The target was an outer membrane protein beta-barrel domain-containing protein from Bacteroidales.

Target sequence: MAAFVLTNVNAQEKYKPEAMTVSTELNYSPGGASDGGFTLPEYGAKVRLHLNENMAVRLKLGLNTNSTKTTTFTENGDTKIESYDRTSQTTFSIMPGFEYHFTKYERISPYVGGEIGLLTRMQKGKQDNSESDDRTETKRPGLGFGVNVFTGVDVYLCKGLYLGFELGLGYESMNTQRGTTTIVSGSTTNENKGNQATLESAFGFHATPSLRVGWCF

Starting minibinder sequence: MLELIMEYLEKQVEMAERFIERLERALDSGGSPKEVAELIAEFFMEMHNNSMQFFAELREEAAR

Backbone model:
């Protein structure tokens, strides 16, 4: 594939999109070790509208889900009880932004830019056990705000097809609301407001290596 | 500071230019898909390492 793509490229032709061209991109970030744990593989998508050779507007969509099940074993003589604690977190983001591309290069499009947007998150918990249908369920919705600046590079393999890398710096704030707690005990179900609300704020650089493949229409 | 950012961007472009040159040479000499995959992997490793070094340099500059 890469050999075919490059042999069809003419250095005299434009590699980069013309004004008012749309490009779409898929992102893959392989998981790896980080401080205190592993990161899981992530997938994302981005759409750009190239306003001209220097400027593009973009929309980045992200969806991440993490879940954990902890089983606690309690054995007392002949009695065996398994207690389950399940937690999950799903985050969706939509990040409109702007890119400035430097035009000095024919096949390489380095860029800087910024994006701002909204994040929504749902935290869910479930606690049950092996002896009964009793359970406790929690749902905690969250709404957040993010601001990122970034720099990246697109390397065009042929007209309209590129590989890329991006590095970002950002601020994120997420307000996770009280939500609800539902307790099922026998035939009785009680639903109450949760007892915690959480505000998280973070600022930092992150260098997530991402294999980005994109194409222009 | 501004000087560090400019150095980072220049290194990014240099690595991309070198990658393109190596890729074109490999394809002109009948390069295999394996050879191309290795060049792409090297490109990503170089970009990653440069970015981590840049991040380290920013932390040092902020601490002064």
């Amino acid at each position: 594939m890469a050999a075919f793509v490059l042999t069809n490229v003419n250095a005299q032709e434009k590699y980069k999109p013309e004004a008012m061209t749309v490009s779409t991109e898929l992102n893959y970030s392989p998981g790896g070790a980080s401080d205190g744990g592993f990161t899981l593989p992530e997938y994302g998508a981005k759409v750009r509208l190239h306003l001209n050779e220097n400027m593009a507007v973009r929309l980045k969509l992200g969806l991440n889900t993490n879940s954990t099940k902890t089983t606690t074993f309690t054995e007392n003589g002949d009695t065996k009880i398994e207690s389950y604690d399940r937690t999950s977190q799903t985050t969706f983001s939509i990040m409109p932004g702007f890119e400035y591309h430097f035009t000095k290069y024919e096949r390489i499009s380095p860029y800087v830019g910024g994006e701002i947007g909204l994040l929504t998150r749902m935290q869910k918990g479930k606690q049950d056990n092996s002896e009964s249908d009793d359970r406790t369920e929690t749902k905690r919705p969250g709404l957040g705000f993010g601001v990122n600046v970034f720099t990246g590079v697109d390397v065009y393999l042929c007209k309209g097809l590129y590989l890329g890398f991006e590095l970002g710096l950002g601020y994120e704030s997420m307000n996770t609301q009280r939500g609800t707690t539902t307790i099922v005990s026998g035939s009785t179900t009680n639903e109450n407001k949760g007892n915690q609300a959480t505000l998280e704020s973070a600022f930092g650089f992150h260098a997530t290596p991402s294999l980005r493949v994109g194409w222009c229409f | 500071m501004l000087e560090l950012i400019m150095e980072y961007l220049e290194k990014q472009v240099e690595m991309a230019e070198r990658f393109i040159e190596r890729l074109e040479r490999a394809l002109d000499s009948g390069g295999s898909p394996k050879e191309v995959a290795e060049l792409i992997a090297e490109f990503f490793m170089e970009m990653h390492n440069n970015s981590m070094q840049f991040f380290a340099e920013l932390r040092e500059e902020a601490a002064r």

Every structure and binding effect described here was computed, not measured.

## Mutant 1

The model said that Leu9Phe, Phe19Ile and Ser51His together greatly weakened the interface. In the starting design, binder Leu9 and Phe19 on helix 1 only grazed target Thr151 and Val155, respectively, while Ser51 on helix 2 sat against target Phe165 and Leu167. The mutant could not be placed reliably. Histidine may have crowded the space that serine occupied, but no single change could be blamed.

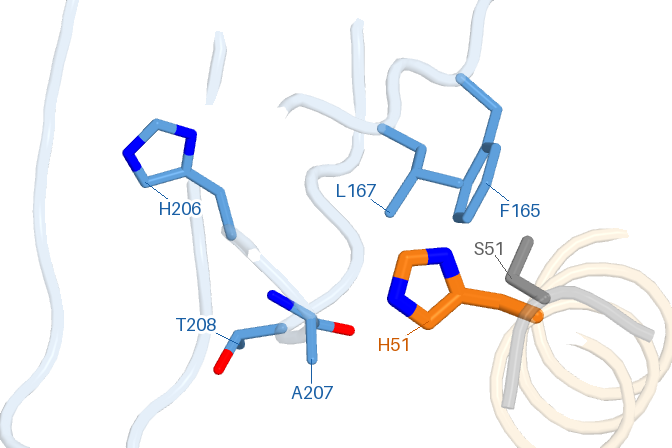
Ser51His near target Phe165 and Leu167, with the old side chain gray, the new one orange and target residues blue. Each close-up shows one of several predicted models, with close polar atoms joined by dashes; a bond that most other predictions lack is treated as absent in the text.

## Mutant 2

Checked in silico, Ala16Leu, Phe43Trp and Phe44Glu looked like a major downgrade. Binder Ala16 had rested on target Ile108, Phe43 on Val155, and Phe44 on Phe165 and Leu211. No convincing complex emerged. Burying a charged glutamate among hydrophobic residues is usually costly, although either enlarged side chain might also have interfered.

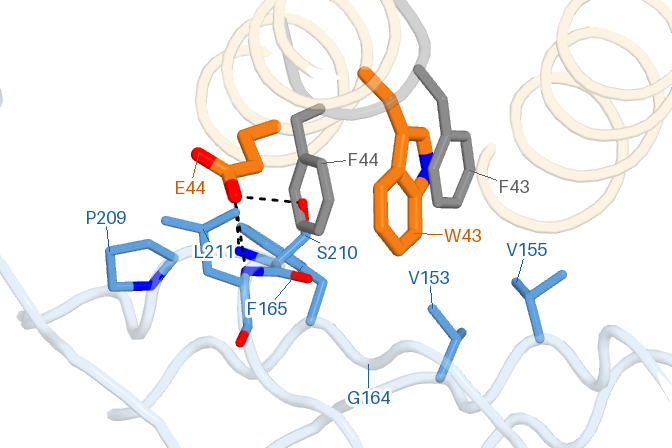
Phe44Glu and Phe43Trp near target Val155, Phe165 and Leu211.

## Mutant 3

With Glu24His, His48Val and Ser51Leu, predicted affinity decreased sharply. The changes removed binder Glu24's salt bridge to target Arg107 and replaced residues that had met target Pro209, Phe165 and Leu167. The new arrangement was uncertain, so lost charge pairing could not be separated from disturbed packing.

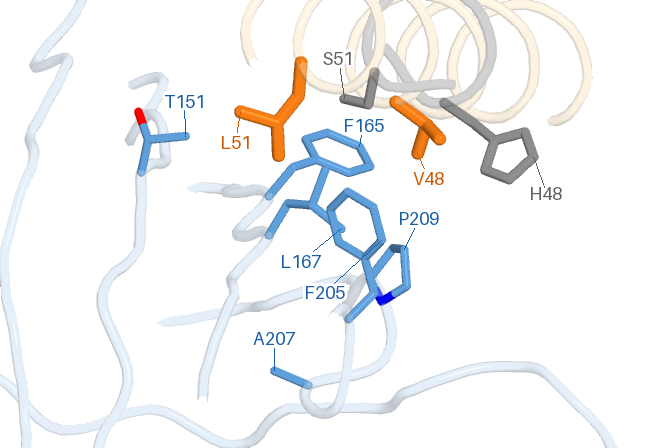
Ser51Leu and His48Val near target Phe165, Leu167 and Pro209.

## Mutant 4

The Glu24Asp mutant's affinity was estimated to be close to that of the incumbent, still the starting design. Aspartate is one carbon shorter than glutamate but kept the salt bridge to target Arg107, suggesting that this pairing tolerated either length. The change was not adopted.

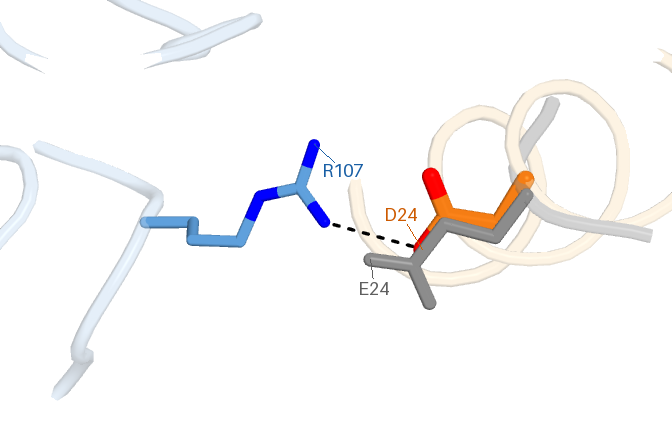
Glu24Asp beside target Arg107.

## Mutant 5

According to the model, Ala16Gln severely weakened the interface. The alanine's methyl group had fitted against target Ile108 from the middle of helix 1, whereas the mutant had no dependable placement. A longer, polar side chain probably suited neither the space nor its hydrophobic lining.

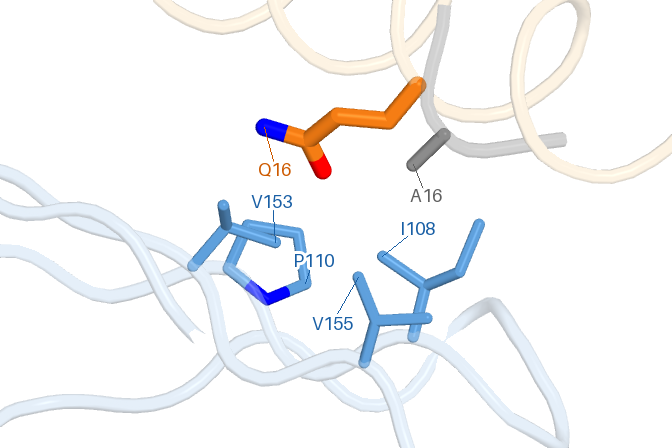
Ala16Gln among target Ile108, Pro110, Val153 and Val155.

## Mutant 6

Phe44Leu looked like a downgrade in silico. The phenylalanine on helix 2 had lain against target Phe165 and Leu211, and with leucine the binding geometry became uncertain. Since leucine is also hydrophobic, the ring's flat shape or reach may have mattered.

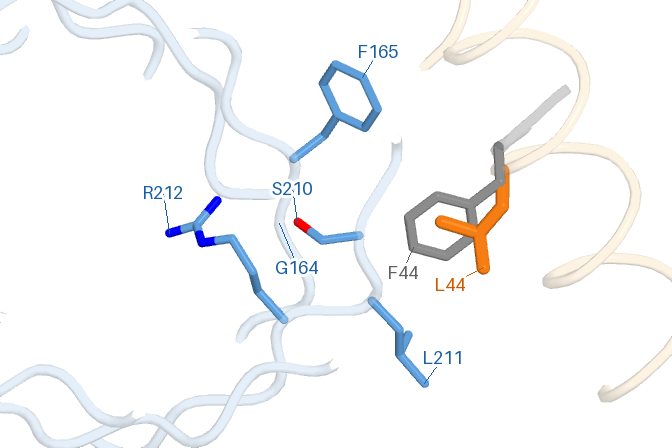
Phe44Leu near target Phe165, Ser210 and Leu211.

## Mutant 7

The Phe55Gln mutant's predicted affinity increased greatly. Toward the end of binder helix 2, phenylalanine had contacted target Phe205; glutamine kept that contact and also reached target Leu167. Its slimmer, flexible chain may have fitted this spot better than a rigid ring, since a polar residue can still pack through its methylene groups. This mutant became the incumbent, and Gln55 was carried forward.

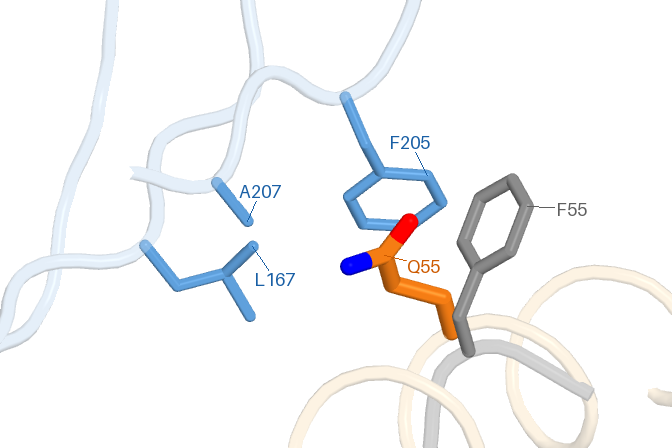
Phe55Gln near target Leu167, Phe205 and Ala207.

## Mutant 8

With Ser51Phe, affinity was estimated to be far lower than the new incumbent's. Binder Ser51 had nestled against target Phe165, and the mutant yielded no trustworthy complex. The likeliest explanation was too little room for a ring. That would also fit the earlier losses with histidine and leucine here, though those came with other changes.

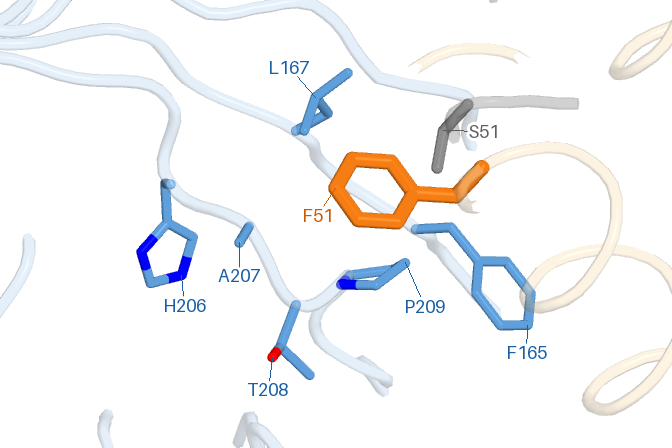
Ser51Phe near target Phe165, Leu167 and Pro209.

## Mutant 9

The model indicated that Leu27Lys left the interface intact. Binder Leu27, late in helix 1, had touched target Ala3 and Leu6 in the starting design but had no lasting contact in the incumbent. Lysine made none either, which probably explained why its charge was tolerated. The incumbent stayed.

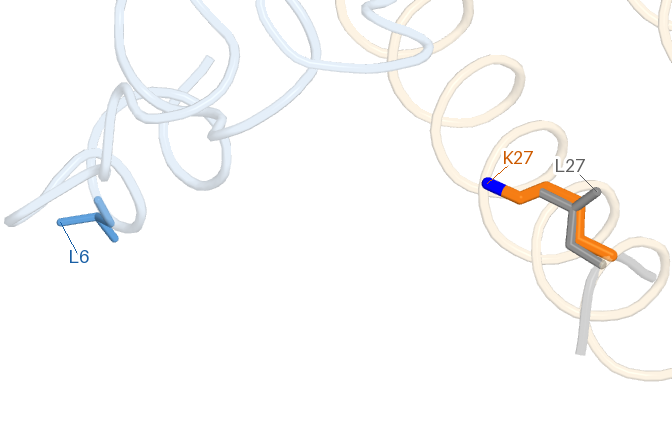
Leu27Lys with target Leu6.

## Mutant 10

In silico, Leu9Phe, Ile20Phe and Phe44Tyr looked like a steep downgrade. Binder Leu9 had skimmed the surface around target Pro110 and Thr151, Ile20 had pressed against Arg107, Ile108 and Val155, and Phe44 against Leu163, Phe165, Ser210 and Leu211. Every change added bulk, so crowding was plausible, but without a reliable structure its source remained unknown.

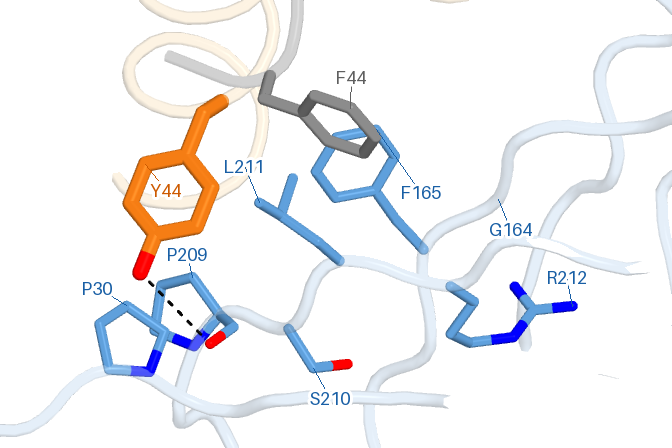
Phe44Tyr near target Phe165, Ser210 and Leu211.

## Mutant 11

The Arg59Lys mutant's computed affinity was maintained. Both positively charged side chains merely brushed target Phe205 from the end of helix 2. Binder Gln55 gained a contact with target Ala207, but this brought no clear benefit, and Arg59 was retained.

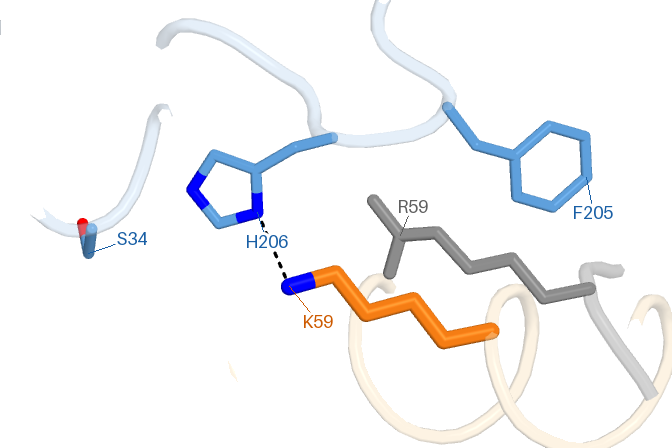
Arg59Lys near target Ser34, Phe205 and His206.

## Mutant 12

With Leu23Tyr, Phe44His and His48Gly, affinity was estimated to be higher than the incumbent's. Binder Tyr23 settled onto target Leu157, which leucine had scarcely reached. His44 kept the contacts with target Phe165, Ser210 and Leu211, exchanged Leu163 for Pro209, and formed a hydrogen bond to the backbone of Leu211. Gly48 gave up histidine's packing against target Phe165 and Pro209, leaving only a faint touch on Phe165.

On helix 1, binder Met6 also gained contact with target Phe102, Gln12 with Val153, and Ala16 with Val155, suggesting a subtly different seating. Histidine at 44 may have preserved a useful flat ring while adding a polar anchor, and glycine may have made room nearby, but no change was tested alone. All three were carried forward in the new incumbent.

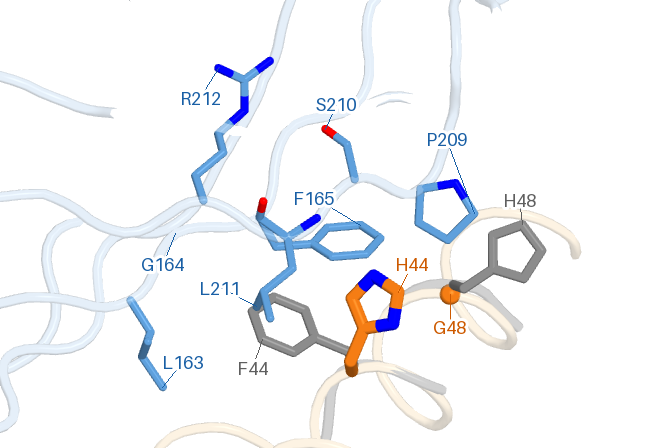
Phe44His and His48Gly near target Phe165, Pro209, Ser210 and Leu211.

## Mutant 13

The model said Glu46Gln left the interface essentially as it was. Neither side chain at this helix 2 position engaged the target consistently, so removing the charge presumably had little to disturb. The change was not kept.

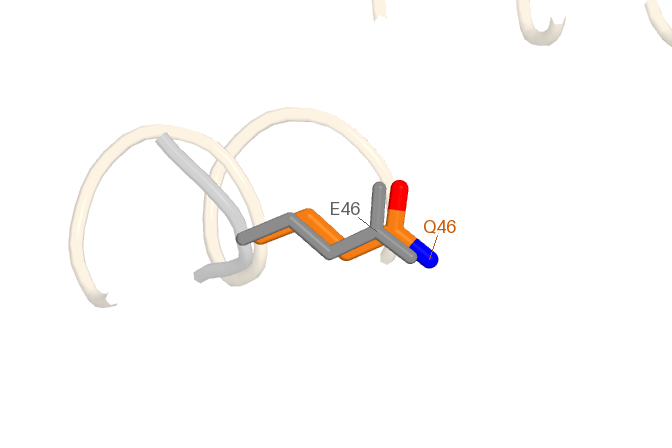
Glu46Gln, with no target residue close enough to be drawn.

## Mutant 14

Checked computationally, Met47Gln looked like a downgrade. On helix 2, binder Met47 had spanned target Val153 and Phe165. Glutamine held only Phe165, and binder Met6 lost its contact with target Phe102. The two side chains are similar in length, so this hydrophobic patch probably preferred methionine's thioether to a polar amide. Met47 stayed.

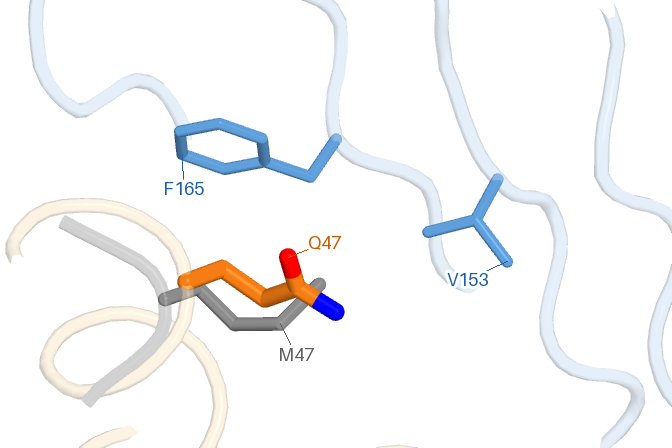
Met47Gln beside target Val153 and Phe165.

## Mutant 15

The Gln55Glu mutant's predicted affinity decreased. Glutamate still met target Phe205 but no longer Leu167, and binder Gln12 lost its contact with target Val153. With side-chain shape nearly unchanged, the likely cost was a negative charge beside hydrophobic residues that had accepted a neutral amide. The incumbent was retained.

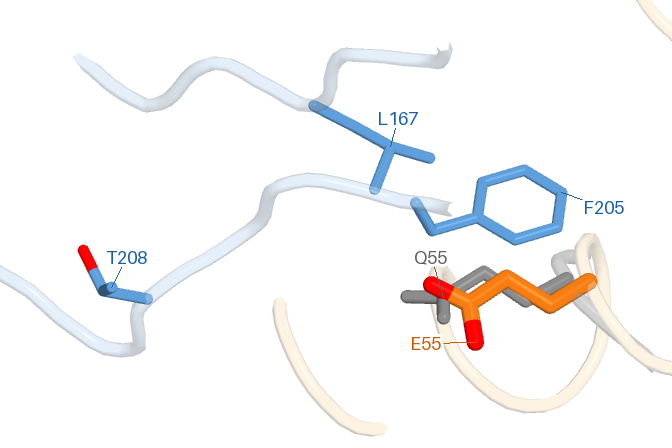
Gln55Glu near target Leu167, Phe205 and Thr208.

## The final design

The best design overall was mutant 12, which differed from the start by Leu23Tyr, Phe44His, His48Gly and Phe55Gln. It was predicted to bind far better than the starting design, and its interface was modelled with confidence.

Final sequence: MLELIMEYLEKQVEMAERFIERYERALDSGGSPKEVAELIAEFHMEMGNNSMQFQAELREEAAR

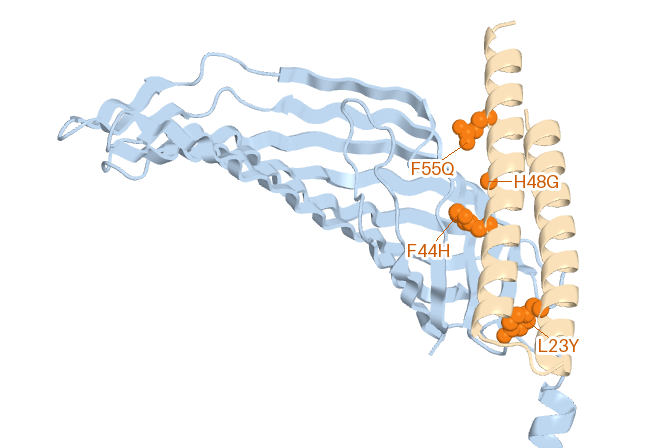
The whole final complex, with the target pale blue, the binder pale orange and side chains that differ from the start as orange spheres.

## What this target wanted

The predictions favored two helices covering a largely hydrophobic stretch of the target's strands and adjoining loops. On helix 1, binder Val13, a small Ala16 and Ile20 gathered around target Ile108, while Phe19 and Tyr23 met target Leu157. An acidic residue at binder position 24, either glutamate or aspartate, paired with target Arg107.

On helix 2, the predictions favored a ring at 44, hydrophobic methionine at 47 and small serine at 51, all against target Phe165. Histidine at 44 added a backbone hydrogen bond, though it was tested only alongside Tyr23 and Gly48. At 55, neutral glutamine against target Leu167 and Phe205 gave the clearest single gain, outperforming both phenylalanine and glutamate.

The changes to avoid, by these predictions, were added bulk at binder positions 16 and 51, leucine at 44, an amide at 47 and a negative charge at 55. Those tried at 27, 46 and 59, where contact was light or absent, made little difference.